# Minibinder design against a Halanaeroarchaeum signal transduction protein

Target sequence: MAQLTLRDVMTREFVGVSPSDTVVGAVRLIREEGGYNAVVLQGREPKGVLTAGDVLDALAAGEDVETRTVGDVMQTDAPSLSPDVDIGEAATTMLSTDSDVVLVNGDDGLLGIVTARELARYTWGRTNRSDQRPDELNEELGEQTATATEEYSTQSICEVCGSLSHDLVNVNGQLLCPDCREV

Starting binder: GPPRKSPAERRRERLEIVLERVEDSPDPELKELVRDIAELLLSNWAREREEGRERVRANIDKVRDFQRRYLQ

Predicted structure:
Amino acid sequence: MAQLTLRDVMTREFVGVSPSDTVVGAVRLIREEGGYNAVVLQGREPKGVLTAGDVLDALAAGEDVETRTVGDVMQTDAPSLSPDVDIGEAATTMLSTDSDVVLVNGDDGLLGIVTARELARYTWGRTNRSDQRPDELNEELGEQTATATEEYSTQSICEVCGSLSHDLVNVNGQLLCPDCREV
Amino acid sequence: GPPRKSPAERRRERLEIVLERVEDSPDPELKELVRDIAELLLSNWAREREEGRERVRANIDKVRDFQRRYLQ
């Protein structure tokens, strides 16, 4: 089975705010719409992402966030990926940048967004169904957590096949044994 | 080895700092902002991530339980 791409899983419906909106108003809107993040737009141009975490960080630092604008608090370095990127690579990007949102940009601008929630929904089912030989590139991207970290000597359970292994790699929030991450 | 702080643990620590500061504030908009932030951080986003992990854990436990019984 071919791997899913961001075009396949992205949402085109998202909360939009402007840089000049107040943080108080923007957070209230996000909550009322049932969202978790907002894309910050000026016209049709994405300028950044506002997350509850960004607001929390500013508050914890002692900033007077209640009197500031979205532009003052937003993250301008949210990952931006092509709609043709597969979901495994997108999950790796989210983990390496500690991001909750990925902007999906095409040639003509923002096409949609992807959150960790969308990615998690698809990775488990796709791995269990697609039992073909794995793409070697995707396998290497799934192993990026192996460096400089503490080595664990205990065995754990592969979350796809249930096998015990001491060589599990976290791929897209799942611990996979060598056999499963080769698929 | 020593545990690394998870994103959820870091978020909880920051929320605790903010809640302590807001407790003494007379500003109702600041208190409402903090409530909205806490709801967003503790809501469906965090819950759906934890539920997904619990589903994986539950499936692994069922497989282990079956293997144990089947091997007897």
């Amino acid at each position: 089975m071919a791997q899913l791409t961001l075009r396949d899983v992205m949402t085109r419906e998202f909360v939009g705010v402007s840089p000049s909106d107040t943080v108080v108003g923007a957070v209230r809107l996000i909550r009322e719409e049932g969202g978790y993040n907002a894309v910050v737009l000026q016209g049709r141009e994405p300028k950044g992402v506002l997350t509850a975490g960004d607001v929390l960080d500013a508050l914890a630092a002692g900033e007077d966030v209640e009197t500031r604008t979205v532009g003052d608090v937003m993250q301008t370095d949210a990952p931006s990926l092509s709609p043709d990127v597969d979901i495994g690579e997108a999950a790796t990007t989210m983990l390496s940048t500690d991001s909750d949102v990925v902007l999906v940009n095409g040639d003509d601008g923002l096409l949609g967004i992807v959150t960790a929630r969308e990615l998690a929904r698809y990775t488990w089912g796709r791995t269990n169904r697609s039992d073909q030989r794995p793409d070697e590139l995707n396998e290497e991207l799934g192993e990026q957590t192996a460096t400089a970290t503490e080595e664990y000597s205990t065995q754990s359970i592969c979350e796809v096949c249930g096998s015990l292994s001491h060589d599990l790699v976290n791929v897209n929030g799942q611990l996979l044994c060598p056999d499963c991450r080769e698929v | 080895g020593p545990p690394r702080k998870s994103p959820a643990e870091r978020r909880r620590e920051r929320l605790e700092i903010v809640l302590e500061r807001v407790e003494d504030s007379p500003d109702p908009e600041l208190k409402e902002l903090v409530r909205d932030i806490a709801e967003l951080l503790l809501s469906n986003w965090a819950r759906e991530r934890e539920e997904g992990r619990e589903r994986v854990r539950a499936n692994i436990d069922k497989v282990r339980d079956f293997q144990r019984r089947y091997l007897q």

All structures and binding effects described here are predicted by computation, and none has been measured in a laboratory.

## Round 1: V56A

V56A ranks about level with the starting binder, which remains the reference. Neither valine nor the smaller alanine holds a steady target contact at this second-helix position. The pose shifts, and contacts gained elsewhere may offset those lost, which include binder E32's salt bridge to target R28.

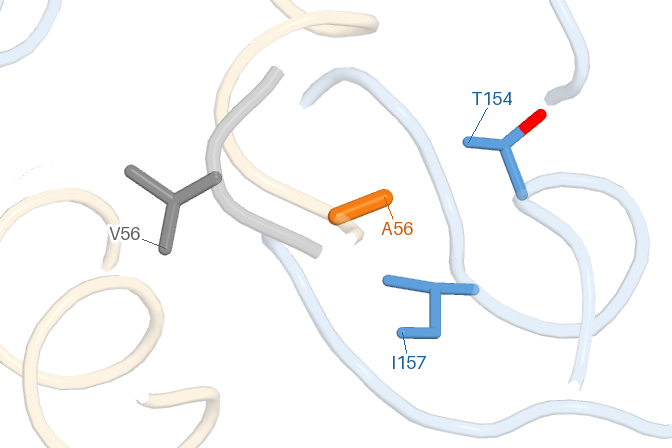
V56A near target T154 and I157, with the old binder overlaid on the new pose (old side chain gray, new orange, target residues blue). Here and below, any dashes link polar atoms that lie close in one sampled model; the text follows the consensus of the predictions, so the two can differ.

## Round 2: L40F

L40F ranks worse and is dropped. The second-helix leucine rests against target I30, R31 and A52, whereas the phenylalanine variant has no reliable pose. A rigid aromatic ring may be too bulky for this space.

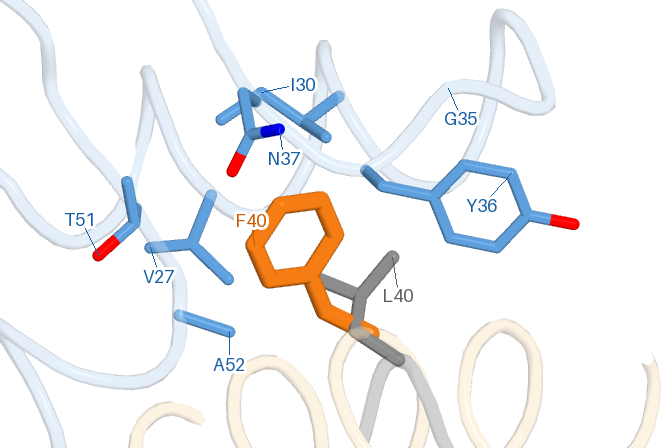
L40F overlaid on the earlier pose, among target residues including I30, Y36 and A52.

## Round 3: R14I/R55K

R14I/R55K leaves predicted binding essentially unchanged, and the reference stays. In the first helix, R14 lies against target L56, D57 and A60 and forms a salt bridge with D57; isoleucine keeps only L56. Binder K55 touches target V9 and hydrogen-bonds to its backbone, where arginine had no steady partner. The pose is different, so the tie does not show that R14 is dispensable in the original arrangement.

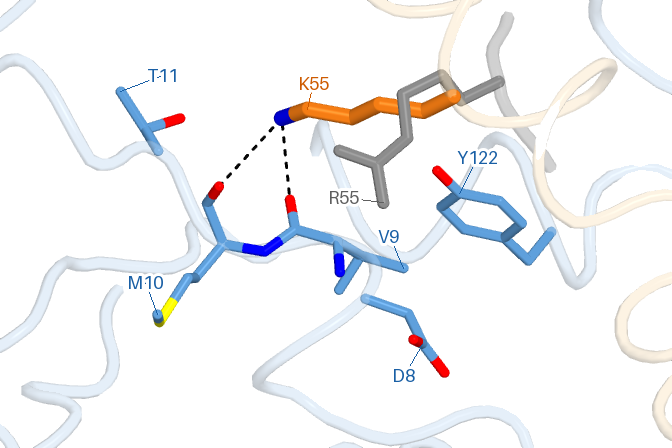
R55K near target D8, V9 and M10, with the old binder overlaid on the new pose.

## Round 4: N44K

N44K is predicted to bind more tightly and becomes the reference. Both side chains lie against target Y36, but lysine's longer hydrocarbon stem and positive tip may suit the aromatic ring better. The pose also shifts, giving binder R11 salt bridges to target D54 and D57, so the benefit could be partly indirect.

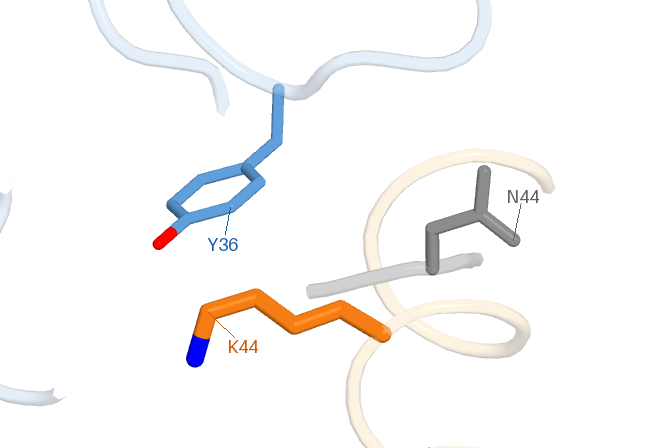
N44K beside target Y36, with the old binder overlaid on the new pose.

## Round 5: L41M

L41M ranks better and is carried forward alongside K44. Leucine contacts target A52 and L56; methionine keeps these and reaches Y36 and G53 too. Its flexible, unbranched chain plausibly follows this largely nonpolar surface more closely. In the adjusted pose, binder R11 also settles against target L56.

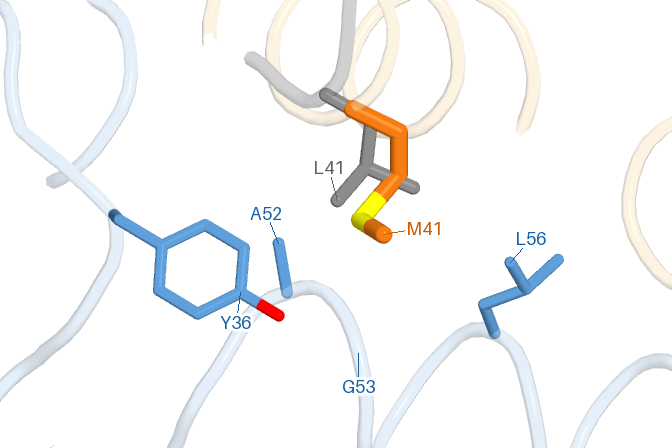
L41M with target Y36, A52, G53 and L56.

## Round 6: E51Q/R53N

By the model, E51Q/R53N is far less likely to bind, so the reference stands. Both replacements remove a charge from the second helix. Binder Q51 only grazes target R117, while E51, R53 and N53 have no steady partners. The pose moves, separating binder R11 from target D54 and binder M41 from target G53. This round alone cannot apportion the loss between the replacements.

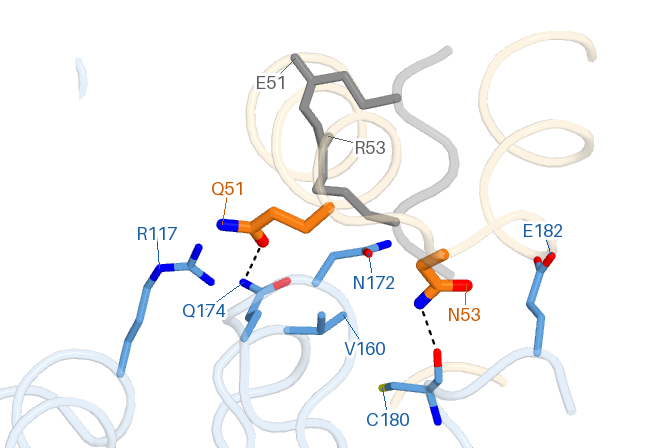
E51Q/R53N with target residues including R117, N172 and Q174, the old binder overlaid on the new pose.

## Round 7: K44F/R53T

K44F/R53T ranks far worse and is discarded. Binder K44 lies on target Y36 in the reference, while R53 has no stable contact. Phenylalanine could in principle stack with tyrosine, but the variant yields no dependable pose in which to check. With R53 also replaced, the loss cannot be assigned to the ring.

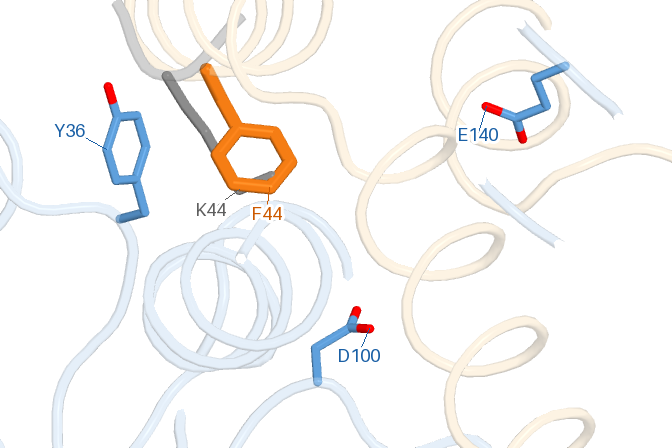
K44F with target Y36, D100 and E140.

## Round 8: L33Y/E51P

L33Y/E51P is predicted to impair binding severely and is not kept. Binder L33 nestles among target V23, V24, V27, V55, L59, V65 and E66, while binder E51 has no steady partner. The variant's pose is too uncertain to interpret. Tyrosine may crowd this mostly hydrophobic pocket, and proline may break the second helix; either could account for the result.

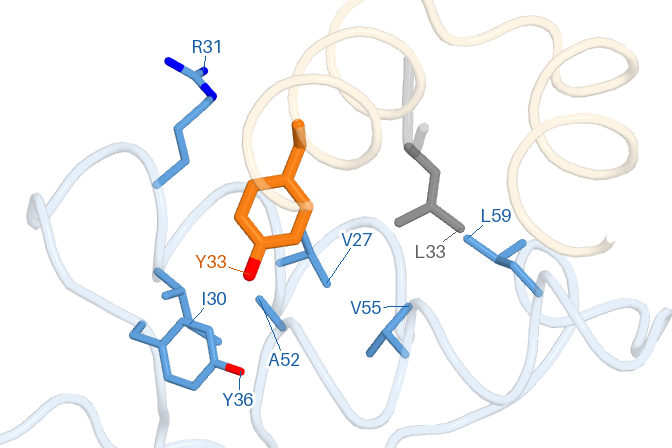
L33Y overlaid on the earlier pose, near target residues including V27, V55 and L59.

## Round 9: L40M/R57N

L40M/R57N is predicted to bind more weakly, leaving the reference in place. Methionine retains leucine's contacts with target I30, R31 and A52 and adds Y36, but binder E39 stops packing against target R31 as the pose shifts. Binder position 57 has no steady contact in either form. Either replacement could be responsible, and a wider reach at position 40 is evidently no guarantee of a better rank.

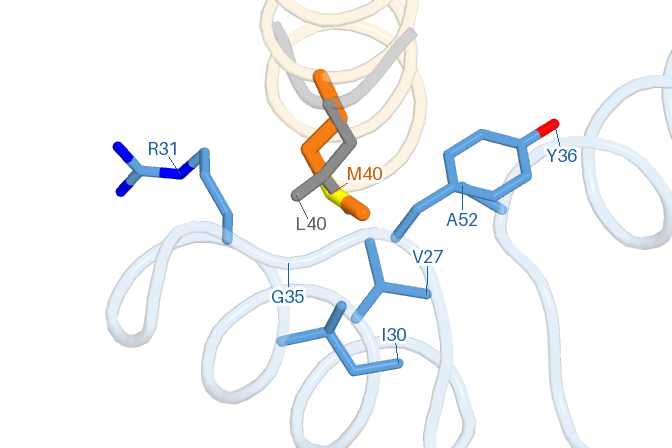
L40M among target residues including I30, R31, Y36 and A52.

## Round 10: R53S/Q72W

R53S/Q72W ranks far below the reference and is set aside. Neither position, including the binder's C-terminal residue 72, engages the target steadily before or after. As in round 6, the pose shifts and binder R11 and M41 lose target D54 and G53, respectively. The recurring replacement of R53 makes it a suspect.

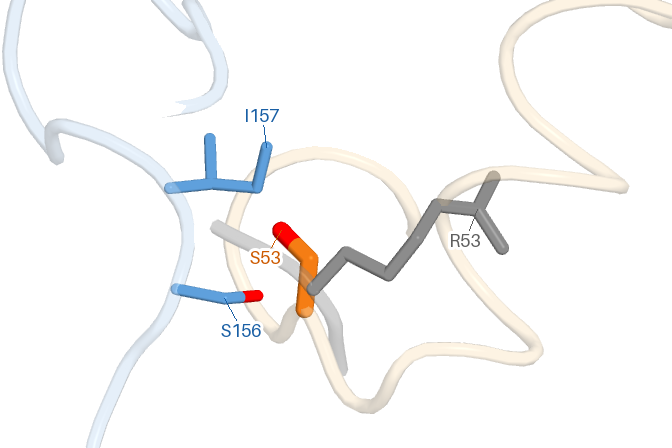
R53S near target S156 and I157, with the old binder overlaid on the new pose.

## Round 11: D61T

D61T ranks worse and is not adopted. Neither second-helix side chain has a steady target contact, so any effect is presumably indirect. In the shifted pose, binder R49 and R53 gain salt bridges to target D100 and D98, respectively. These apparently fail to make up for binder R11, L33 and M41 losing target D54, V65 and G53.

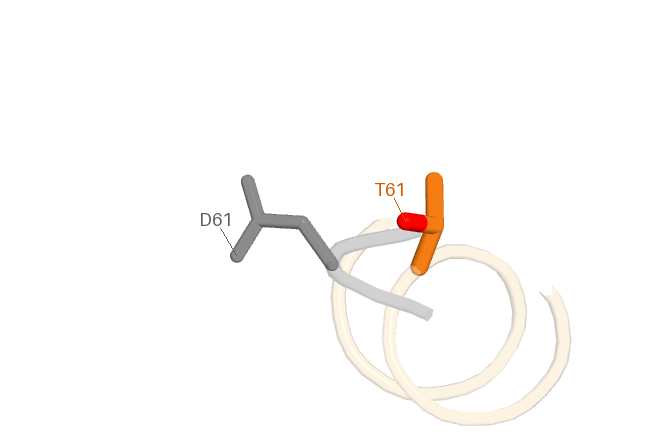
D61T with the old binder overlaid on the new pose and no target residue close enough to draw.

## Round 12: R53N

R53N alone is predicted to bind far more weakly, and the reference keeps its arginine. This replacement is therefore enough to produce a loss like that of round 6. Neither residue contacts the target steadily, yet the pose moves and binder R11 loses target D54, L56 and D57. R53 may support the helix or contribute a useful long-range charge, but its own contacts offer no explanation.

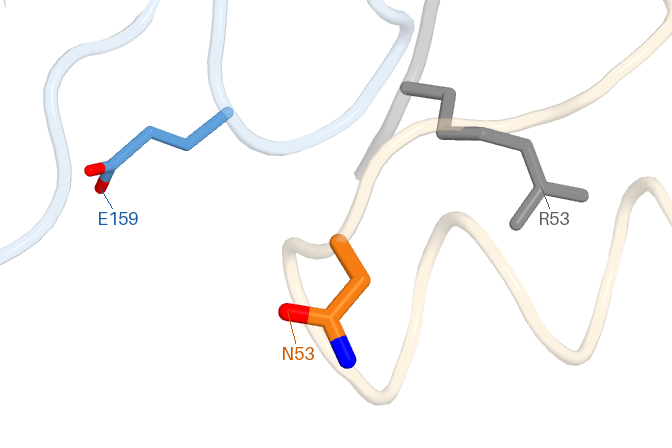
R53N near target E159, with the old binder overlaid on the new pose.

## Round 13: K62L/Q72I

The model finds K62L/Q72I much less likely to bind, so it is dropped. Both replacements put hydrophobic side chains at positions that have no steady target contact before or after. The pose shifts and binder R55 meets target A120, which does not explain the decline.

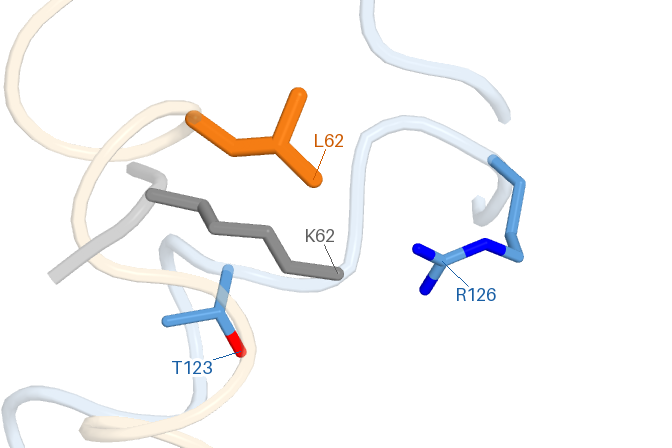
K62L near target T123 and R126, with the old binder overlaid on the new pose.

## Round 14: R47Q

R47Q makes no appreciable difference to the ranking, and R47 stays. The binder's arginine only brushes target R117, whereas glutamine rests against it and forms a hydrogen bond. A neutral amide looks a better neighbor for a positive residue, but with the pose also shifting, no net advantage emerges.

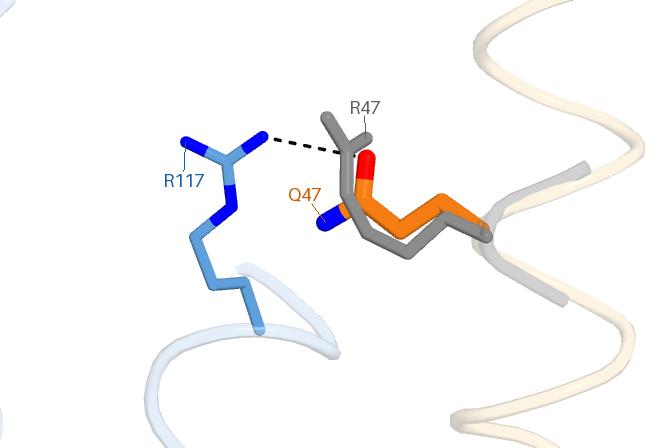
R47Q beside target R117, with the old binder overlaid on the new pose.

## Round 15: E23R/L40I

E23R/L40I is predicted to improve binding and becomes the reference. Binder position 23, in the first helix, reverses charge without any steady target contact. Isoleucine keeps target I30, R31 and A52 and adds Y36. Methionine also reached Y36 in round 9, so that contact alone is an unlikely explanation. As the pose shifts, binder D36 gains packing and a salt bridge with target R28, while binder L33 loses target V65. Isoleucine's compact branching may fit better, but the two replacements are not tested separately.

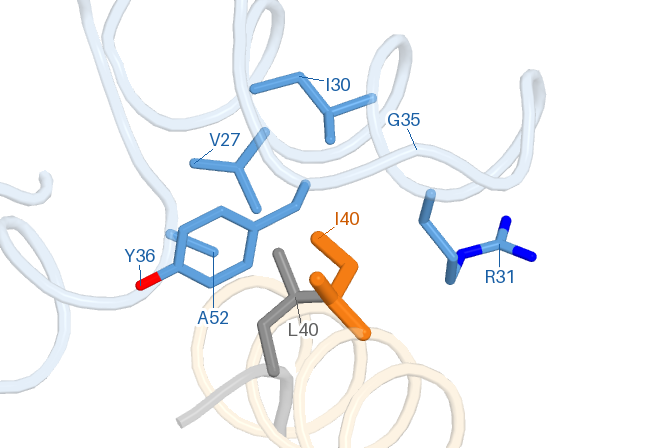
L40I among target residues including I30, R31, Y36 and A52.

## The final design

The best design carries E23R/L40I/L41M/N44K. It ranks far better than the starting binder and has a confidently predicted interface.

Final binder: GPPRKSPAERRRERLEIVLERVRDSPDPELKELVRDIAEIMLSKWAREREEGRERVRANIDKVRDFQRRYLQ

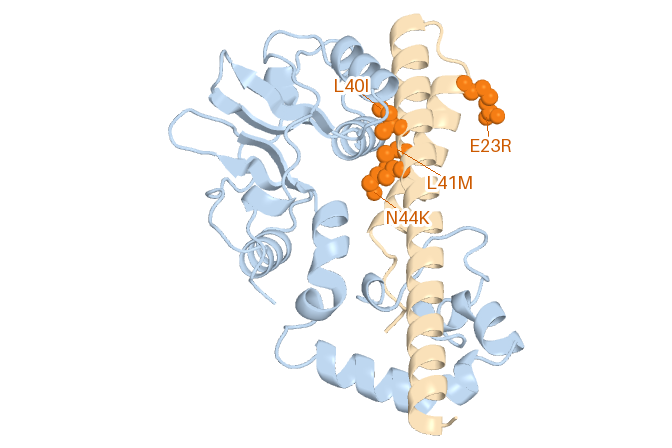
The final complex, with the target pale blue, the binder pale orange and side chains that differ from the start as orange spheres.

## What the target wants

The predictions favor aliphatic side chains against the target's hydrophobic helical face. Binder L15 and V18 cover target L56, while L33 and I37 meet target V27 and V55 and their neighbors. Binder I40, M41 and K44 gather around target Y36. Methionine at 41 and lysine at 44 each improve the ranking in isolation; isoleucine at 40 does so in company with R23.

Complementary charges border this patch. Binder R11 pairs with target D54 and D57, and R14 with D57. Acidic binder residues E32, D36 and E39 meet target R28 or R31, and E51 meets target R117. Most of these pairings are modelled without being tested individually.

The predictions argue against phenylalanine at binder position 40 and against replacing R53 or D61, although neither holds a steady target contact. Paired replacements give weaker grounds for avoiding aromatic rings at 33 and 44, proline at 51, and hydrophobic residues at 62 and 72. The favored binder preserves its nonpolar contacts and R11's salt bridges together, since an added contact does not by itself bring tighter predicted binding.